User: The target is a nuclear transport factor 2 family protein from an Acidimicrobiia bacterium: MNLDLATVTTSPANDSGASLNADDRAAIADLLYAYAWHLDRNEPEEVGEVFSEDASLDYGPEYPTIVGRREIVEAVARGQREIFSGCSHHISNVRISPAGDEEAAVTSYVYSWTQYRSGAPDGDMWGQYHCRVRRTDEGWRIAEMVLRVAGMKNFHRGSMHPIGRRP

The starting design is an 89-residue minibinder: DEDDVEFVSRFEVESDGKARELEIRITKNRTARVRLENPKDPSDVVEREIRIIKTDDKVELDEEDLEGLESVAKYVKDAVEIYYFGAVI

Computed backbone of the complex, before any changes:
């Protein structure tokens, strides 16, 4: 069952109907802020806490989707240990589209700066996180995250999911 | 062939005191096509197709394919590792 995250964001930004309350919206947005914060501090276990146990992370059409909180933590930890010597993630333009009482589609913009342990030139990436979030016994968690890219410099990814800019 | 390329990375590096352009193209066939060139001297170019050896938790480059690319092998390995295991940003 695939939710087309690209089409969910066409709803008006301010849908004040019987959707999520303000505390829910704040908690949902904080998932993305916490993700960026813990990534930048090299805290992989804490990065994992924003995801549900069965979450998926899709970083591009040429990469296997990472499935499971533990697998996501390991991927983050490996990247930080072996590839990245620094990073800074900046989350903005968060939009939340309710999908029933227990789920929502969430998009945000991200800008990231990345420093490589190898000494390769610093990377820049302008993109968006497209997420499905779900209420769990532990609170709101990211169940699916897809990275879509508008542009990059020295970021060593050639093929990425595009943001869907119309020609 | 360009149709089997799944990942491309291109950036400038310093090698032997010269600025060079490094291009890494990772293919569907578990190879990396690598070109290291000096834009100021067309004859100063190394091209290789490097076999990638992947296990469950590690990638390695076939060392026999790296002749002439030793100074940039670390960048190639980074790109290959990110391609197969993902870099969470």
């Amino acid at each position: 069952m695939n939710l087309d995250l690209a089409t969910v964001t066409t709803s008006p930004a301010n849908d004040s109907g019987a959707s999520l309350n303000a505390d829910d919206r704040a908690a949902i947005a904080d998932l993305l802020y916490a993700y960026a914060w813990h990534l930048d501090r090299n805290e992989p276990e804490e990065v994992g806490e924003v995801f549900s146990e069965d979450a998926s992370l899709d970083y591009g059409p040429e990469y296997p989707t990472i499935v499971g909180r533990r697998e996501i933590v390991e991927a983050v930890a490996r990247g930080q240990r072996e590839i990245f010597s620094g990073c800074s993630h900046h989350i903005s333009n968060v939009r939340i589209s309710p999908a029933g009482d227990e789920e929502a589609a969430v998009t945000s913009y991200v800008y990231s700066w990345t420093q490589y342990r190898s000494g390769a030139p610093d990377g820049d990436m302008w993109g968006q996180y497209h997420c499905r979030v779900r209420r769990t016994d532990e609170g709101w968690r990211i169940a699916e995250m897809v990275l879509r890219v508008a542009g990059m410099k020295n970021f060593h990814r050639g093929s990425m999911h595009p943001i869907g800019r119309r020609p | 062939d360009e149709d089997d390329v799944e990942f491309v990375s291109r950036f400038e590096v310093e090698s032997d005191g010269k600025a060079r352009e490094l291009e890494i193209r990772i293919t569907k066939n578990r190879t990396a096509r690598v070109r290291l060139e000096n834009p100021k001297d067309p004859s100063d170019v190394v091209e290789r197709e490097i076999r990638i050896i992947k296990t469950d938790d590690k990638v390695e480059l076939d060392e026999e394919d790296l002749e002439g690319l030793e100074s940039v092998a670390k960048y190639v390995k980074d790109a290959v590792e990110i391609y197969y295991f993902g870099a969470v940003i």

What is the site like?

Advisor: It spans target helices (Tyr35, Ala75 to Ile83), strands (Leu57, Cys87) and loops (Tyr59 to Ile66, Phe84, Ser118 to Pro121, Asn154 to Ser159). All structures and binding changes here are computed, not measured. The starting design, which has no reliable pose, is the first template, the running best against which each variant is compared.

User: Is binding impaired by the binder replacement Phe7→Ala?

Advisor: No, predicted binding is about the same. Ala7, in the first strand, finds no lasting contact, and the template offers no settled pose for comparison. Phe7 stays.

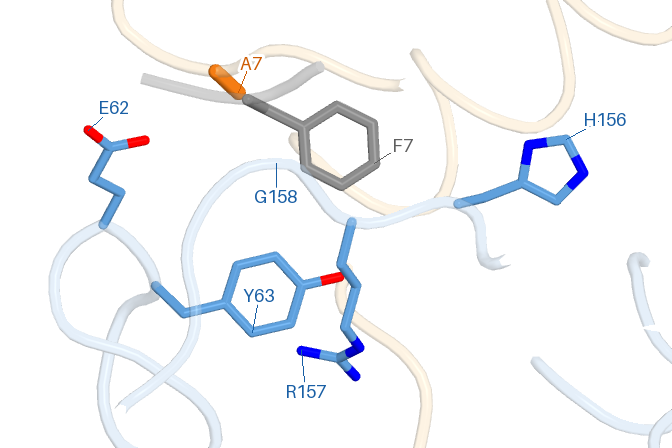
Phe7→Ala near target Glu62, Tyr63 and Arg157, with the old side chain gray, the new one orange and target residues blue. The close-ups each come from a single predicted structure, whose polar contacts are dashed; the description keeps to bonds found in a majority of the models.

User: Evaluate Glu6→Val: better binder, worse binder, or equivalent?

Advisor: A better binder, by prediction. The design now takes a pose, with first-strand Val6 grazing target Glu62. Removing a negative charge near that glutamate may help, as may valine's preference for strands. This becomes the template.

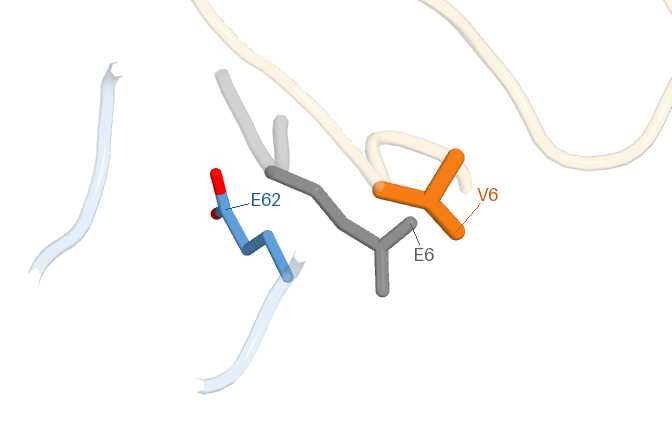
Glu6→Val with target Glu62.

User: What consequence does Ala79→Thr have for binding?

Advisor: Predicted binding becomes weaker. Ala79, in the binder's helix, only brushes target His156, yet with threonine no dependable pose remains. A beta-branched side chain may suit the helix poorly. Ala79 stays.

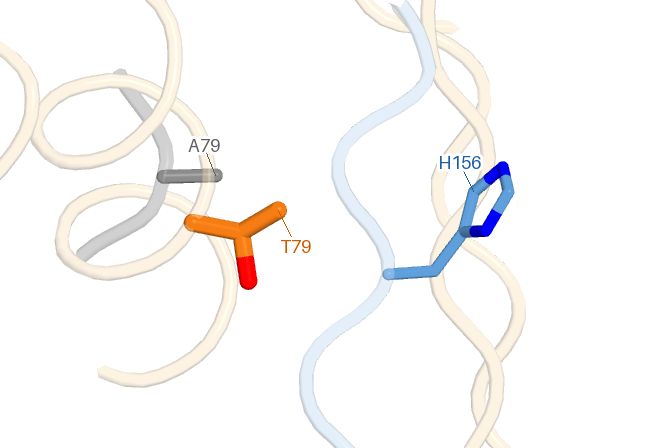
Ala79→Thr with target His156.

User: Is Val88→Trp likely to make the binder stickier?

Advisor: No, likely unchanged. Val88, in the binder's terminal loop, lies against target Tyr35, Leu39, Leu57, Tyr59, Ala75 and Val76. Tryptophan adds a hydrogen bond to Tyr35 but leaves Leu39 and Ala75. Binder Ile89 gains packing on target Cys87 while losing backbone hydrogen bonds to Tyr35, Tyr59 and Tyr129. Gains and losses seem to cancel, and Val88 stays.

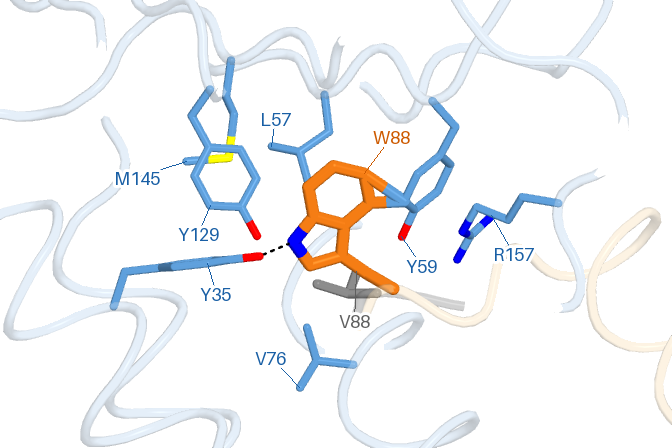
Val88→Trp among target Tyr35, Leu57, Tyr59 and Val76.

User: Does Arg10→Leu impair binding?

Advisor: No, it's preserved in the prediction. Both side chains at this first-strand position skim target Asn154 and Phe155, and leucine also grazes Arg157. Such light contact apparently matters little. Arg10 stays.

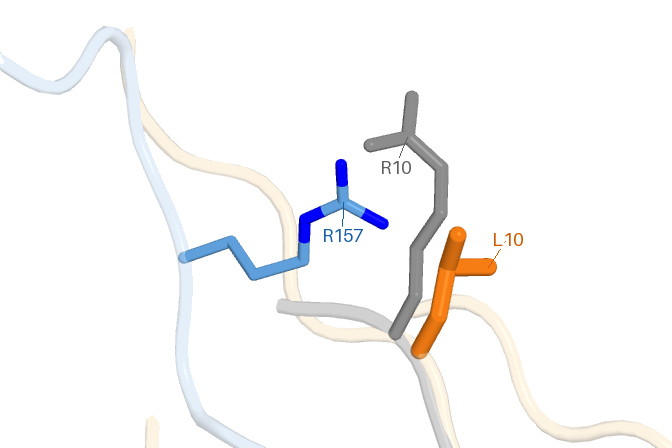
Arg10→Leu with target Arg157.

User: Is Phe11→Tyr/Lys74→Pro/Ala87→Leu better, worse, or equivalent?

Advisor: Predicted to be far worse, with no reliable pose. In the template, first-strand Phe11 packs against target Tyr116, Ala120 and Asn154 to His156. Helical Lys74 hydrogen-bonds to target Ser118's backbone, and loop residue Ala87 touches target Phe84 and bonds through its backbone to Tyr63. Proline could distort the helix, or leucine crowd the loop, but the effects cannot be separated. None is kept.

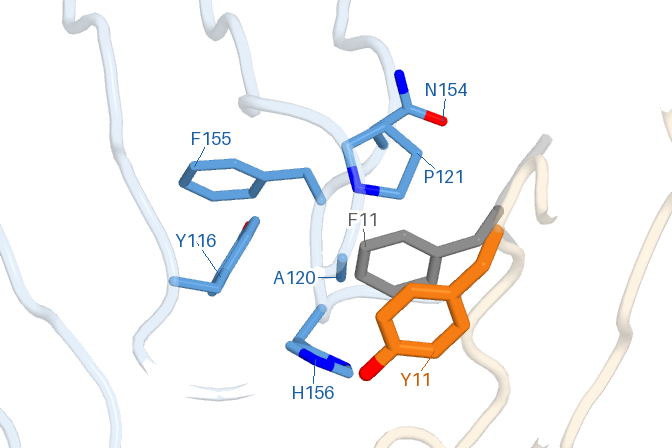
Phe11→Tyr, laid onto the template's pose, near target Tyr116, Ala120 and Phe155.

User: What does Arg20→Tyr do to binding?

Advisor: Predicted binding becomes stronger. Neither side chain, on the second strand, steadily touches the target. Binder Ile89 gains packing on target Cys87 but loses backbone hydrogen bonds to Tyr35 and Tyr129, so the contacts don't explain the gain. This is the new template.

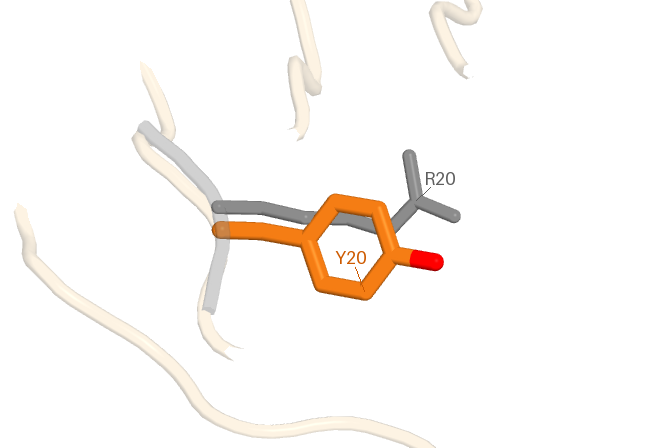
Arg20→Tyr, with no target residue close enough to draw.

User: Would Asp78→Ser make the binder stickier?

Advisor: No, likely far less sticky. Helical Asp78 rests against target Ile83, and with serine the pose becomes uncertain. Aspartate's reach or charge may be needed, though that packing alone hardly explains so large a drop. Asp78 stays.

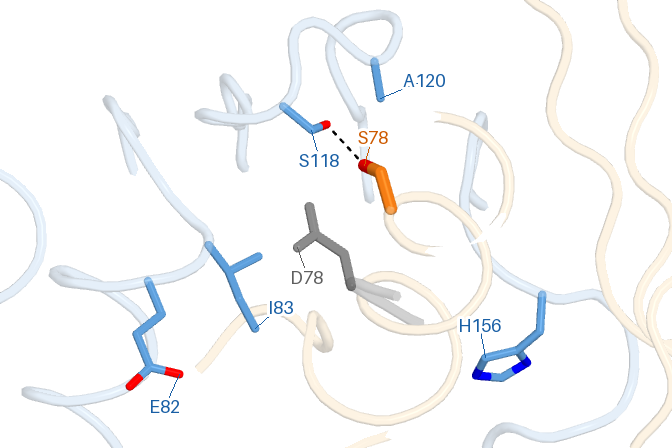
Asp78→Ser near target Ile83, Ser118 and His156.

User: Is binding impaired by Val13→Met?

Advisor: No, it's expected to hold about level. First-strand Val13 packs against target Pro121, whereas methionine has no persistent contact, suggesting that this contact contributes little. Val13 stays.

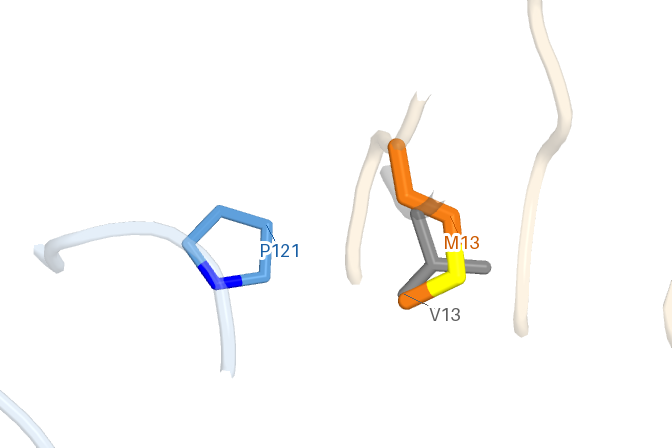
Val13→Met with target Pro121.

User: Evaluate Phe11→Leu/Glu81→Phe: better, worse, or equivalent?

Advisor: Better, as modelled. Leu11 keeps only target Asn154 from phenylalanine's broad contact. In the helix, Glu81's salt bridge with target Arg78 gives way to Phe81 packing against Arg78, Glu82 and Ile83. Binder Phe85 trades packing on that arginine for a backbone hydrogen bond, and binder Phe7 and Ser9 leave target His156. A ring covering the nonpolar parts of those helix side chains may outweigh the salt bridge, but neither replacement is tested alone. Both enter the template.

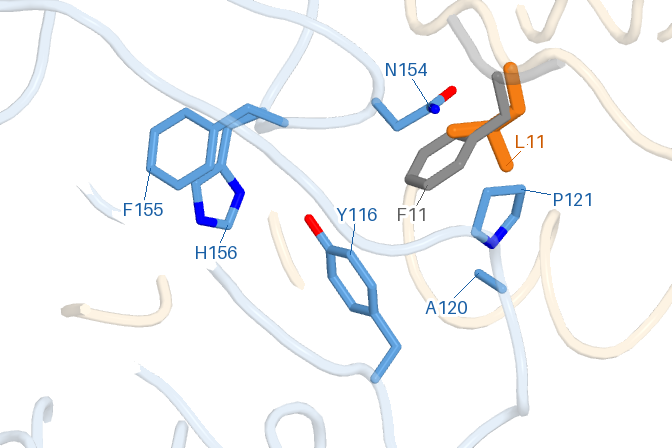
Phe11→Leu near target Tyr116, Asn154 and Phe155.

User: What consequence does Glu37→Val have?

Advisor: Essentially none is predicted. This third-strand position makes no steady contact with the target as either residue. Glu37 stays.

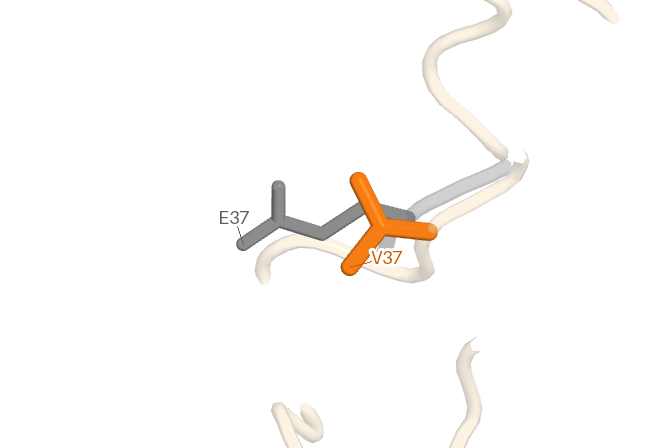
Glu37→Val, with no target residue close enough to draw.

User: Is Lys74→Thr/Asp78→Leu likely to make it stickier?

Advisor: No, likely much less sticky, and no settled pose survives. In the template, both helix residues hydrogen-bond to target Ser118, and Asp78 also touches Ile83. Threonine is probably too short to replace lysine, and leucine's side chain cannot hydrogen-bond. Either could be responsible, although serine at 78 already fares badly alone. Neither is kept.

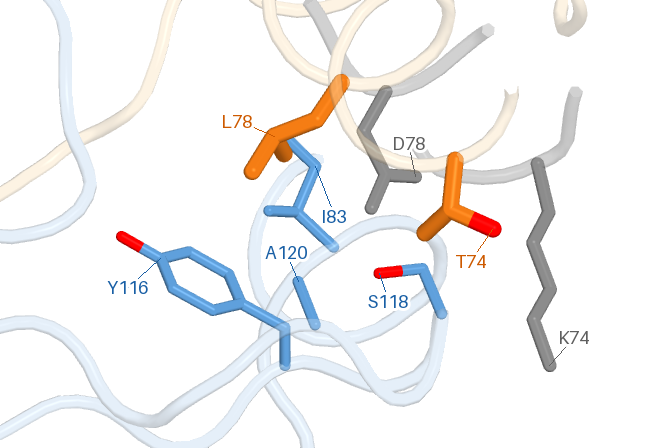
Lys74→Thr/Asp78→Leu near target Ile83 and Ser118.

User: Is binding impaired by Phe7→Ala/Lys74→Arg?

Advisor: Not at all; predicted binding is enhanced. Phe7 lies against target Tyr63 and Arg157, whereas Ala7 touches Glu62, and binder Val8 gains a backbone hydrogen bond to that glutamate. Arg74 keeps lysine's packing and hydrogen bond at target Ser118. Alanine may let the strand settle closer, but its earlier neutral result comes from a different template, so credit remains unassigned. Both are carried forward.

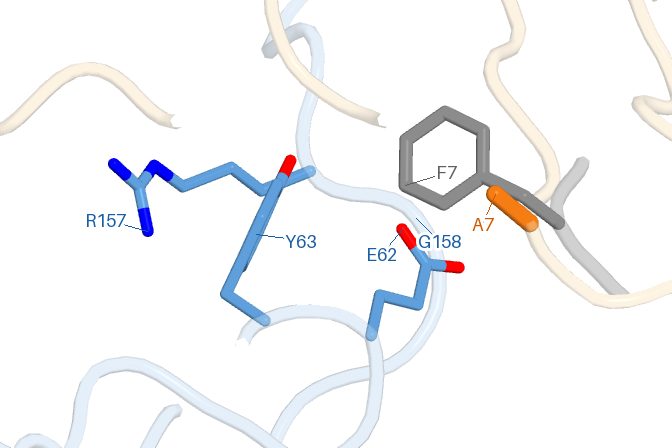
Phe7→Ala near target Glu62, Tyr63 and Arg157.

User: Evaluate Ala87→Trp: better, worse, or equivalent?

Advisor: A far worse binder, by prediction. Alanine touches target Phe84 and bonds through its backbone to Arg157. Tryptophan extends the packing to target Tyr59, Leu147, Phe155, Arg157 and Met160, and binder Ile89 gains a backbone hydrogen bond to target His89. However, the Arg157 bond goes, as do binder Gly86's bond to target Arg78 and the contacts of binder Ala7 and Val8 with target Glu62. The large ring seemingly displaces the loop and strand. Ala87 stays.

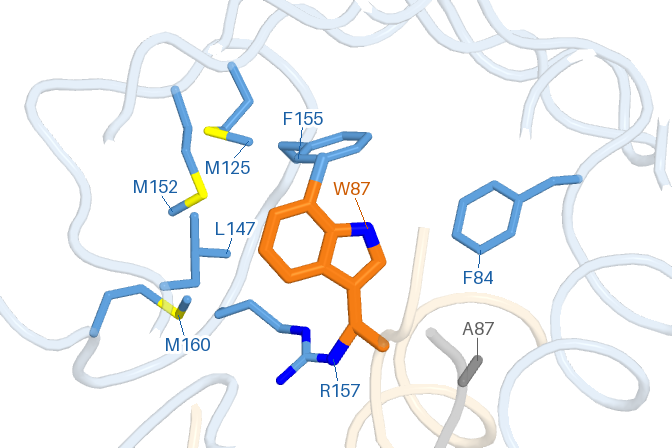
Ala87→Trp among target Phe84, Leu147, Phe155, Arg157 and Met160.

User: How does Ile82→Val/Ala87→Val/Val88→Ile affect binding?

Advisor: Predicted binding becomes stronger. Helical Val82 keeps target Ile83 but gives up Tyr63 and His156. Val87 retains alanine's contacts and adds target Arg78 and Gly79, while Ile88 keeps valine's and reaches target Ile66. Binder Leu11 and Asp78 leave target His156, and binder Ile89 leaves target His89. Modest enlargement may fill the hydrophobic site without shifting the loop, though no replacement is isolated. All three join the template.

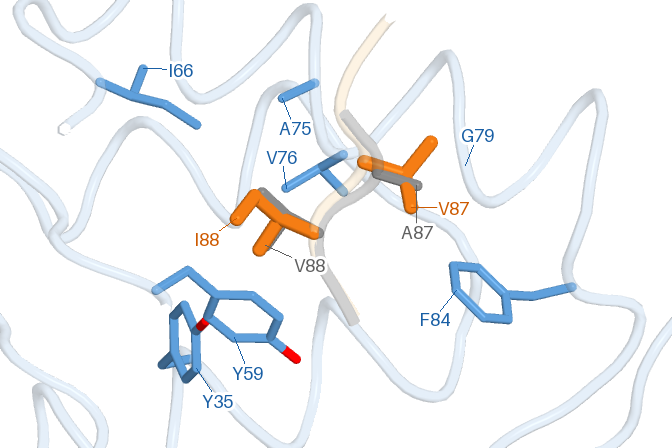
Ala87→Val and Val88→Ile among target Tyr59, Ile66, Val76, Gly79 and Phe84.

User: Is Ala7→Ile/Arg10→Tyr/Val87→Ile likely to make it stickier?

Advisor: No, likely far less sticky. Ile7 touches target Tyr63 and Arg157 instead of Glu62, Tyr10 only grazes Asn154, and Ile87 loses target Arg78. Binder Val8 and Gly86 lose their backbone hydrogen bonds to target Glu62 and Arg78, and binder Ile88 leaves target Ile66. New packing on target His156 by binder Leu11, Asp78 and Ala79 does not compensate. Bulk at 7 or 87 may be the trouble, but blame cannot be apportioned. The template stands.

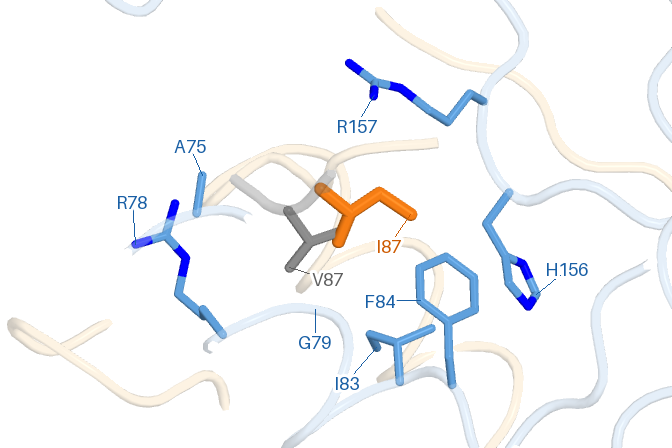
Val87→Ile near target Arg78, Gly79, Phe84 and Arg157.

User: Which design is best overall?

Advisor: The one carrying Glu6→Val/Phe7→Ala/Phe11→Leu/Arg20→Tyr/Lys74→Arg/Glu81→Phe/Ile82→Val/Ala87→Val/Val88→Ile. It is predicted to bind far better than the start, with a confidently modelled interface: DEDDVVAVSRLEVESDGKAYELEIRITKNRTARVRLENPKDPSDVVEREIRIIKTDDKVELDEEDLEGLESVARYVKDAVFVYYFGVII

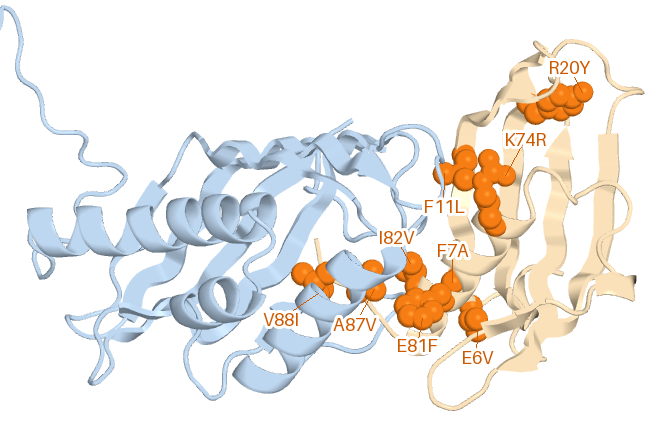
The final complex, with the target pale blue, the binder pale orange and side chains that differ from the start as orange spheres.

User: What does this target want from a binder?

Advisor: The predictions favor a terminal loop with compact hydrophobic side chains: valine at binder 87 against target Gly79 and Phe84, and isoleucine at 88 among target Leu57, Tyr59, Ile66, Ala75 and Val76. Backbone hydrogen bonds from binder 85 to 89 help hold it there.

In the binder's helix, they favor a long basic residue at 74 and aspartate at 78, both bonding to target Ser118, with Tyr75 alongside and Phe81 and Val82 covering target Ile83. In the first strand, they favor uncharged Val6 and small Ala7 near target Glu62, with binder Val8 and Glu12 supplying backbone hydrogen bonds. Tyrosine at 20 is favored for reasons the contacts leave open.

They argue against replacing binder Asp78, against threonine at 79 and tryptophan at 87, and, less certainly, against proline or threonine at 74 and isoleucine at 7 or 87. Extra bulk appears unhelpful when it costs backbone hydrogen bonds.